The target was cysteine dioxygenase type I from Actinomycetota. Its site combined a helical stretch, the loop following it and neighbouring strands, and the binder was a 119-residue nanobody.

Target sequence: MTDIERPTHRDLTREELRELAQRIAADPAQWSAHVAHDPTQRTYAELLRDEHVDVWLICWSEDHDTGFHDHDLSCGAVAVVDGAVREERLVLGGEPTARVAGAGASFDFGAADIHRVLHHGDVPAVTIHAYSPPLVRMGSYLVEDDGTLQRHSVSYEEELRPLETAAG

Starting nanobody: QVQLQESGGGLVQAGGSLRLSCAASGSISSIYLMGWYRQAPGKLRELVAAIFRSGSASYADSVKGRFTISRDNAKNTVYLQMNSLKAEDTAVYYCNAKESIGGKATDYWGQGTQVTVSS

Backbone model:
Amino acid sequence: MTDIERPTHRDLTREELRELAQRIAADPAQWSAHVAHDPTQRTYAELLRDEHVDVWLICWSEDHDTGFHDHDLSCGAVAVVDGAVREERLVLGGEPTARVAGAGASFDFGAADIHRVLHHGDVPAVTIHAYSPPLVRMGSYLVEDDGTLQRHSVSYEEELRPLETAAG
Amino acid sequence: QVQLQESGGGLVQAGGSLRLSCAASGSISSIYLMGWYRQAPGKLRELVAAIFRSGSASYADSVKGRFTISRDNAKNTVYLQMNSLKAEDTAVYYCNAKESIGGKATDYWGQGTQVTVSS
């Protein structure tokens, strides 16, 4: 495990998470050994975990898609290493917003934000995701035709069923 | 199987430049990340630079601004342009390629090429 400068005695803010994700994304020693693509599903590798922070590498291709979700009690940030992802964010009382984030881009979100991240383009993508506190549960959402939301609480283990054993 | 052939190493004065090449051959269609590592005597092997098939490049802090990694996808060759060389850049440089098939990652390594920077 490579030492990465960060606060270690408290949870991180969204801004600190974004800076952390960007710093890890800029340092190939942190992630290059963990990149693995599977066309049938996203792959995940945990890069860092301590009492206050959880950092994952996620590899995307094809039509890989998180669906709409929140992060329960955790804030988060994403930094894009390669390729691109599309983030769609639900907005109370308005149309969902969307953006495409390519290599070098980043974004952050609060615990209550409901968003969806999906692979964008025809080049595989690699992203760094940082959360604080570490993920325990997430909310998975179904958006009905009339815009009604139905939230289902899931454990992050069920959602992130690790491909680390398959990658080795 | 993937074979990696490095070339371009040698002796160079401090402040000079050198260009390494790594040609990949064999079953290369699933390679999406290539890079350069280096290992000096008595030290651990360290990542220097990595480049995706897309052309996205990343660098170790110790070489940012001095080294440039690039690739020629038609030739399946990756280059490391090393400028403003310093004595601490002296090492054996290894080419690496990462293949992913069905979520299984496999690393391939070259034999290494010596870079020696004299003052």
């Amino acid at each position: 495990m490579t030492d990465i400068e960060r606060p270690t005695h408290r949870d991180l803010t969204r801004e600190e998470l974004r800076e952390l994700a960007q710093r890890i994304a800029a340092d190939p020693a942190q992630w290059s050994a963990h990149v693995a693509h599977d066309p049938t599903q996203r792959t995940y590798a945990e890069l860092l975990r301590d009492e206050h922070v959880d950092v994952w590498l996620i590899c995307w291709s094809e039509d890989h898609d998180t669906g709409f979700h929140d992060h329960d009690l955790s804030c988060g940030a994403v930094a894009v290493v390669d390729g691109a992802v599309r983030e769609e964010r639900l907005v109370l009382g308005g149309e969902p917003t969307a953006r495409v984030a390519g290599a070098g881009a980043s974004f952050d979100f609060g615990a209550a934000d409901i968003h969806r991240v999906l692979h964008h383009g025809d080049v595989p993508a690699v992203t760094i995701h940082a959360y604080s506190p570490p993920l325990v549960r997430m909310g998975s959402y179904l958006v009905e035709d009339d815009g009604t939301l139905q939230r289902h609480s899931v454990s992050y283990e069920e959602e992130l069923r690790p491909l680390e054993t398959a990658a080795g | 199987q993937v074979q990696l052939q490095e070339s371009g190493g040698g002796l160079v004065q401090a402040g000079g430049s050198l260009r390494l090449s790594c040609a990949a051959s064999g079953s290369i269609s699933s390679i999406y990340l290539m890079g350069w590592y280096r290992q000096a005597p008595g030290k651990l092997r360290e990542l220097v630079a990595a480049i995706f098939r897309s052309g996205s490049a990343s660098y170790a802090d110790s070489v940012k601004g001095r080294f440039t990694i690039s690739r020629d996808n038609a030739k399946n060759t990756v280059y490391l342009q090393m400028n403003s060389l310093k004595a601490e850049d002296t090492a054996v440089y290894y080419c690496n390629a990462k293949e992913s098939i069905g979520g299984k990652a496999t690393d391939y390594w070259g034999q290494g090429t010596q870079v020696t920077v004299s003052s």

All structures and binding outcomes here were computed, and none was measured. Numbering is sequential along each chain, not an antibody scheme. Every change was made in the binder, on the running best.

## Step 1

F52->Y + S54->P ranked far worse. In CDR2, F52 had packed against target W31, V81, D82 and V126, while S54 hydrogen-bonded to D82. Tyrosine added a hydroxyl at a largely nonpolar patch and proline removed a hydrogen-bond donor. Either could have hurt, but no reliable pose emerged.

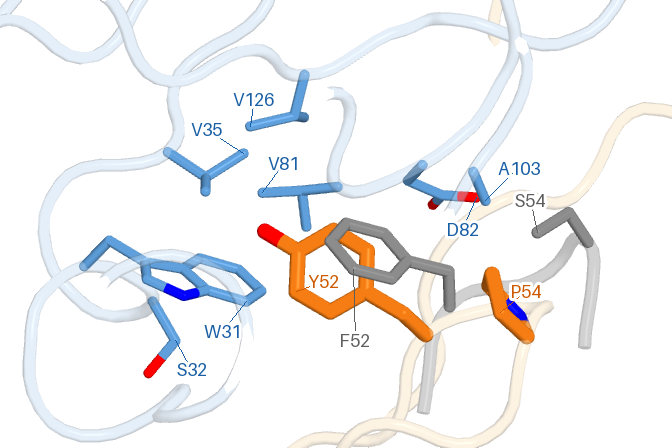
F52->Y + S54->P near target W31, V81, D82 and V126, with old side chains gray, new ones orange and target residues blue. The close-ups each come from a single predicted structure, whose polar contacts are dashed; only those that persist from model to model count as bonds in the text.

## Step 2

Y32->H + K98->I was predicted to bind worse. Y32 in CDR1 had rested on target V35 and H37 and hydrogen-bonded to the V35 backbone; K98 in CDR3 had touched target S32. The variant's placement was uncertain, leaving the cause open.

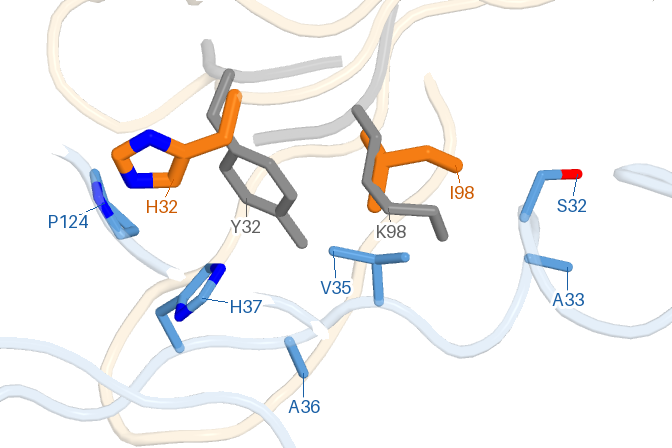
Y32->H + K98->I near target S32, V35 and H37.

## Step 3

F52->Y + K98->V ranked far worse, with no dependable pose. Both variants carrying Y52 had now lost heavily, suggesting that its hydroxyl suited the target's W31 patch poorly, though shortening K98 could also have contributed.

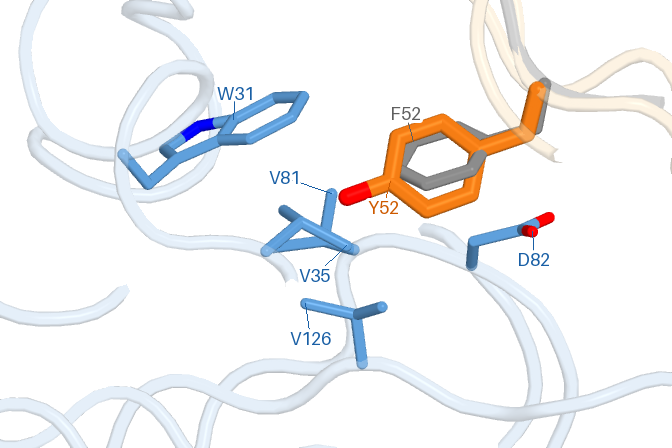
F52->Y near target W31, V81, D82 and V126.

## Step 4

With S54->A + Y59->F, the design was predicted to bind far worse and could not be placed reliably. Each change removed a CDR2 hydroxyl. That of S54 had bonded to target D82, whereas Y59 only grazed target A26 and P28, making alanine the likelier cause.

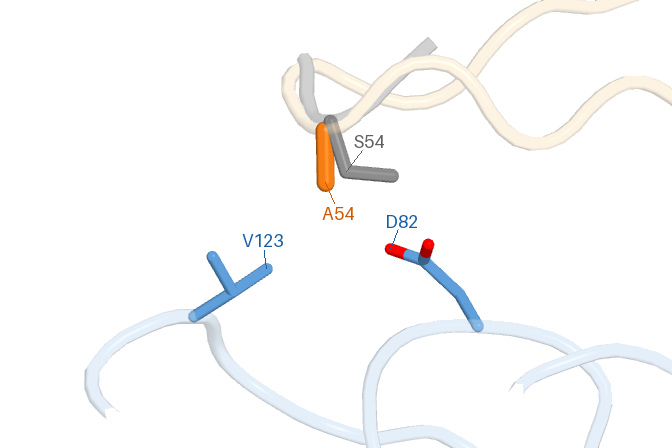
S54->A near target D82 and V123.

## Step 5

S54->T + G102->N also ranked far worse, its pose unresolved. Threonine kept a hydroxyl for target D82 but added a methyl that may have crowded it. Alternatively, CDR3 may have needed the flexibility of G102, which only brushed target H37 and D38.

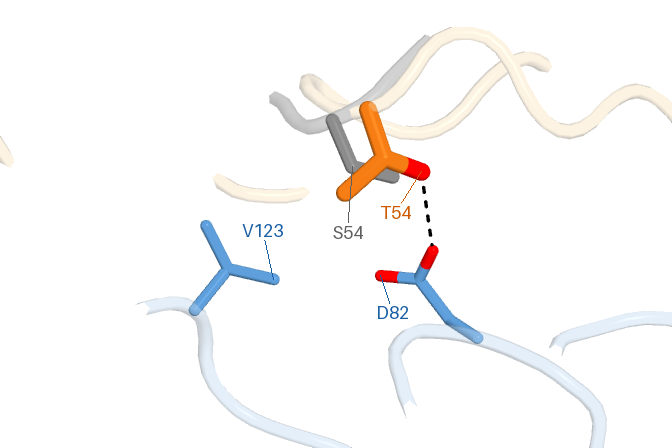
S54->T near target D82 and V123.

## Step 6

S58->V + I101->T was predicted to bind far worse. S58 in CDR2 had lain against target P28 and W31, while I101 in CDR3 had no lasting target contact. With no trustworthy pose, the contacts did not explain the loss.

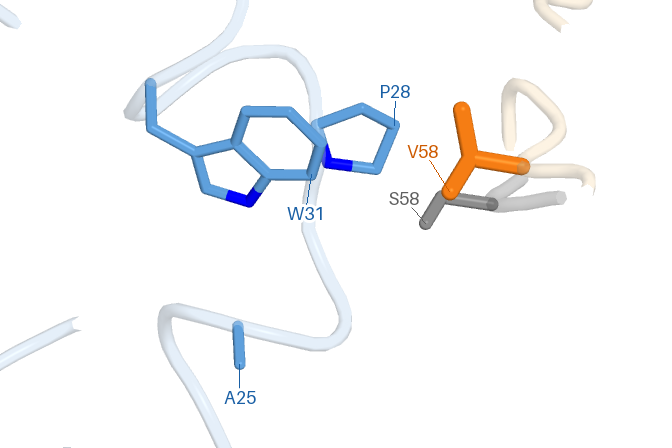
S58->V near target A25, P28 and W31.

## Step 7

Y32->S + Y59->F ranked far better and became the running best. Binder S32 only skimmed target V35 and H37, giving up tyrosine's packing and hydrogen bond, and F59 stayed at the fringe of target A26 and P28. These contacts did not account for the gain, and neither change was tested alone. F59 was evidently tolerated here, which pointed further toward A54 in step 4.

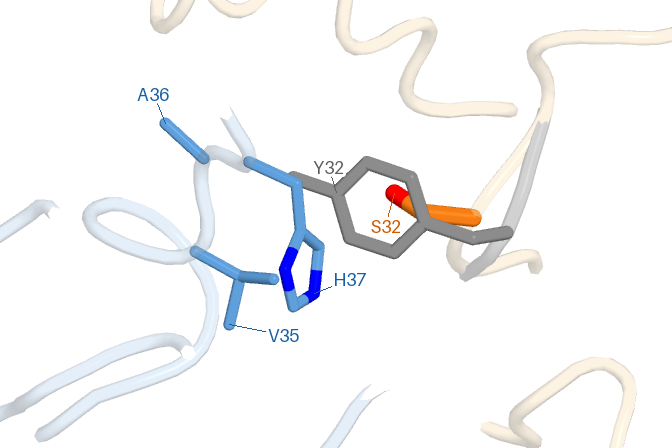
Y32->S near target V35, A36 and H37.

## Step 8

For L33->W + F52->A, the prediction was far worse binding, without a credible pose. L33 in CDR1 had fitted against target S32 and V35, where tryptophan may have been too bulky. Alanine removed the ring that covered target W31, V81, D82 and V126.

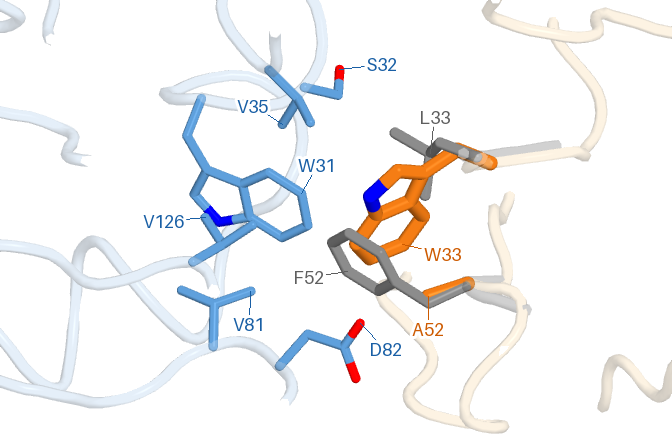
L33->W + F52->A near target W31, S32, V35 and V81.

## Step 9

S32->M + K98->Q ranked far worse, and its placement was unclear. Methionine lengthened a side chain that had lightly touched target V35 and H37. Glutamine removed the charge and some reach of K98, which by then lay against target A33 and V35. Their effects could not be separated.

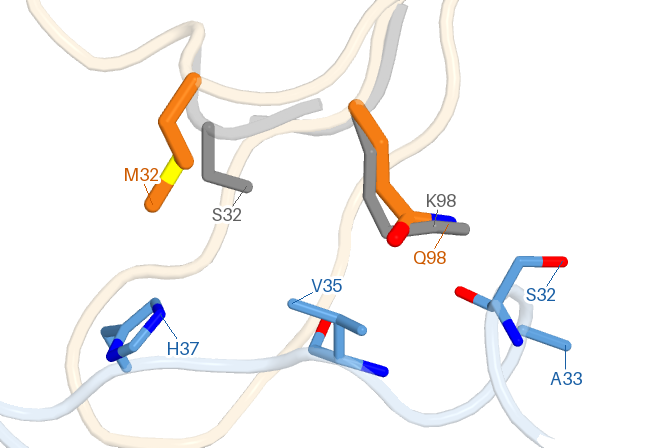
S32->M + K98->Q near target A33, V35 and H37.

## Step 10

S56->E + G102->V was predicted to bind far worse, and no firm pose was found. S56 in CDR2 had hydrogen-bonded to target D82, which glutamate would probably repel. Valine also restricted the backbone at binder position 102, near target H37 and D38.

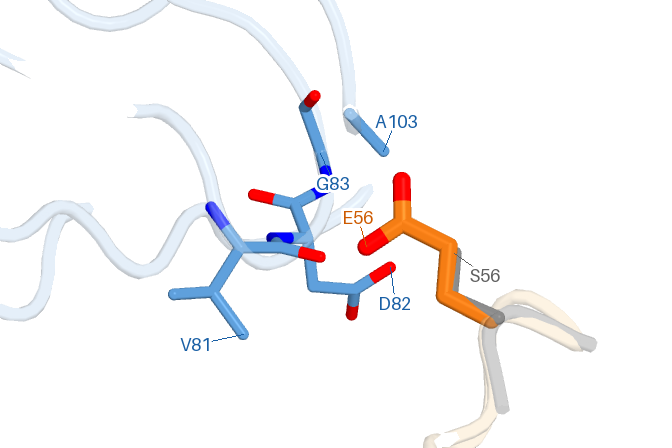
S56->E near target V81 and D82.

## Step 11

S56->N + S58->F ranked better and was carried forward. N56 kept the bond to target D82 and added one to the V81 backbone, as suits an amide with more reach than serine. F58 packed on target P28 and W31 and now also V81. Together they apparently outweighed a lost hydrogen bond between binder K64 and the target A26 backbone.

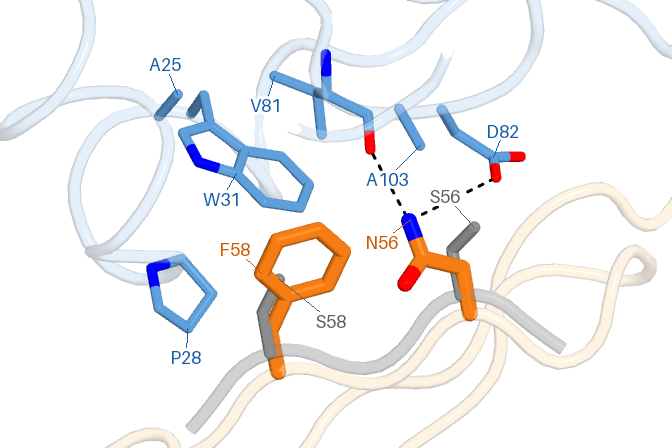
S56->N + S58->F near target P28, W31, V81 and D82.

## Step 12

G102->S + G103->R ranked far worse. Binder S102 remained marginal to target H37 and D38. R103 packed on target D38 and Q41 and formed a salt bridge with D38, and binder Y37 gained a hydrogen bond to target S32. However, the backbone-to-backbone bond from G103 to target H37 disappeared. That bond, or the loop shape the glycines allowed, may have mattered more than the additions.

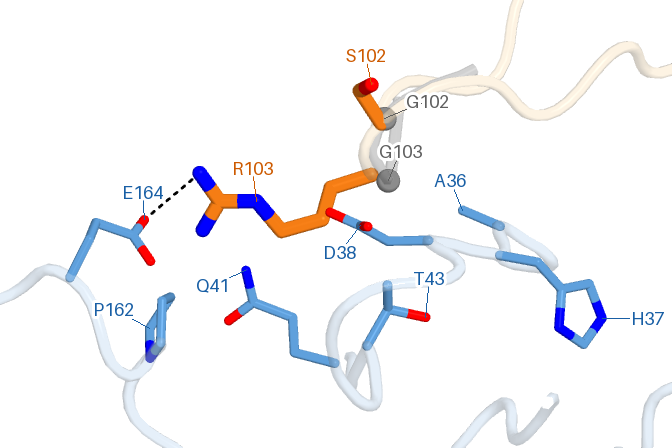
G102->S + G103->R near target H37, D38 and Q41.

## Step 13

F58->W + G103->K was predicted to bind far worse, with no reliable placement. Tryptophan enlarged the ring against target P28, W31 and V81, while lysine replaced the glycine bonded to target H37. Either overfilling or an altered CDR3 backbone was plausible.

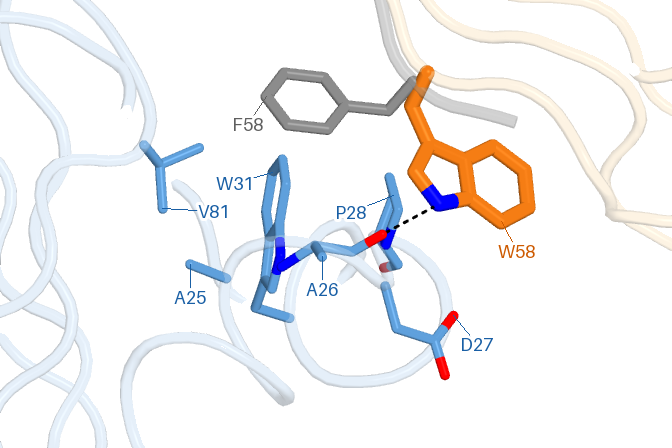
F58->W near target P28, W31 and V81.

## Step 14

S32->I + K98->R ranked better, giving a new running best. I32 turned a glancing touch into packing on target V35 and H37. R98 still lay against target A33 and now hydrogen-bonded to the backbone of target S32, A33 and V35; arginine's several donors suit a run of exposed carbonyls. Binder S100 stopped packing on target H37. Either change, or both, could have supplied the gain.

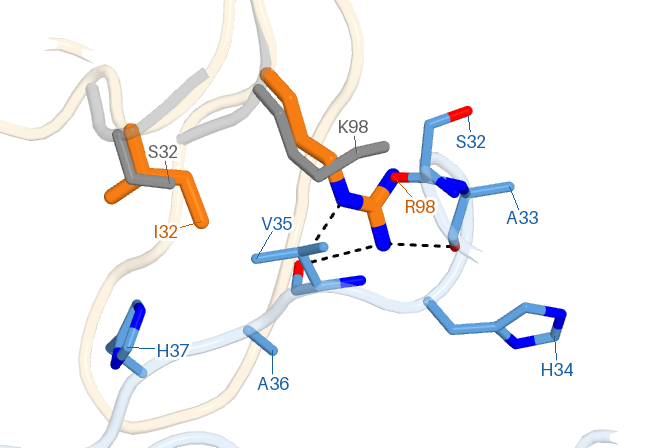
S32->I + K98->R near target S32, A33, V35 and H37.

## Step 15

N56->S + F58->A ranked about the same, so the running best stayed. Both positions lost contact with target V81, but S56 still bonded to target D82 and A58 still packed on P28 and W31. The V81 contacts from these two positions therefore seemed dispensable in this background.

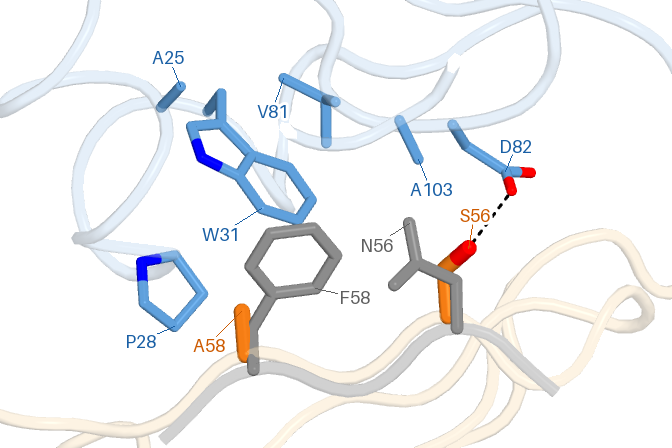
N56->S + F58->A near target P28, W31, V81 and D82.

## Step 16

F58->Y + G103->H was predicted to bind far worse and gave no dependable pose. Tyrosine added a hydroxyl near target P28, W31 and V81, and histidine replaced the glycine at target H37. Every variant lacking G103 had fallen sharply, implicating that position, though it never changed alone.

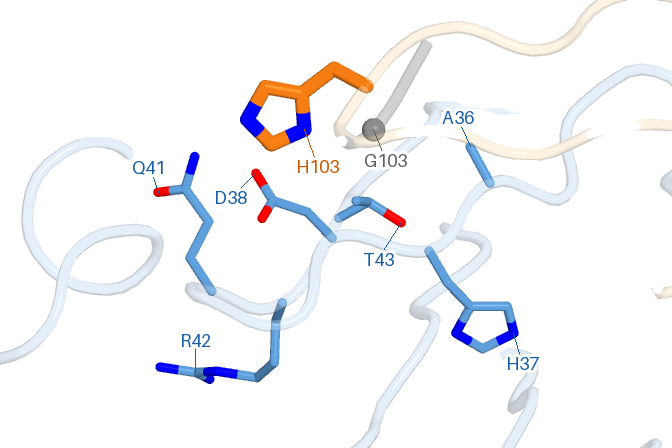
G103->H near target H37, D38 and Q41.

## The final design

The best design came from step 14. It ranked far better than the start and had a confidently predicted interface, carrying Y32->I + S56->N + S58->F + Y59->F + K98->R.

Final nanobody: QVQLQESGGGLVQAGGSLRLSCAASGSISSIILMGWYRQAPGKLRELVAAIFRSGNAFFADSVKGRFTISRDNAKNTVYLQMNSLKAEDTAVYYCNARESIGGKATDYWGQGTQVTVSS

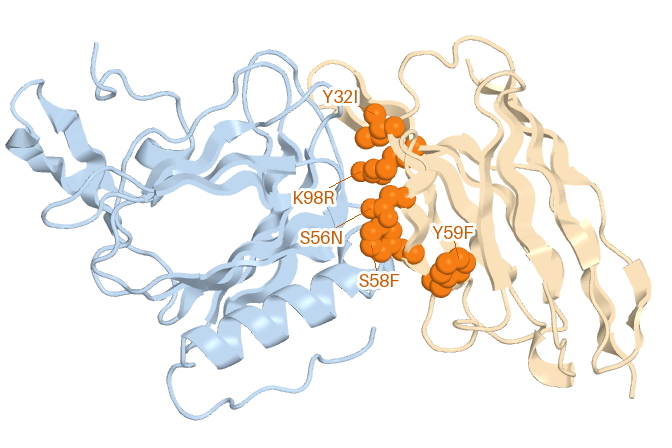
The final complex, with the target pale blue, the binder pale orange and side chains differing from the start as orange spheres.

## What this target wants

The predictions favored nonpolar cover over target P28, W31, V81 and V126. Binder F52 was central, supported by framework L47 on P28 and A29 and by position 58, where phenylalanine or alanine served. Target D82 favored small, neutral hydrogen-bond donors: serine at binder 54, and asparagine or serine at 56.

Along the target's S32 to H37 loop, the predictions favored backbone hydrogen bonds from binder R98, S100 and G103, with I32 and L33 packing alongside.

They argued against replacing F52, S54 or the glycines at 102 and 103, enlarging L33, or placing an acid beside target D82. Since all changes came in pairs, each of these single-position preferences remains an inference.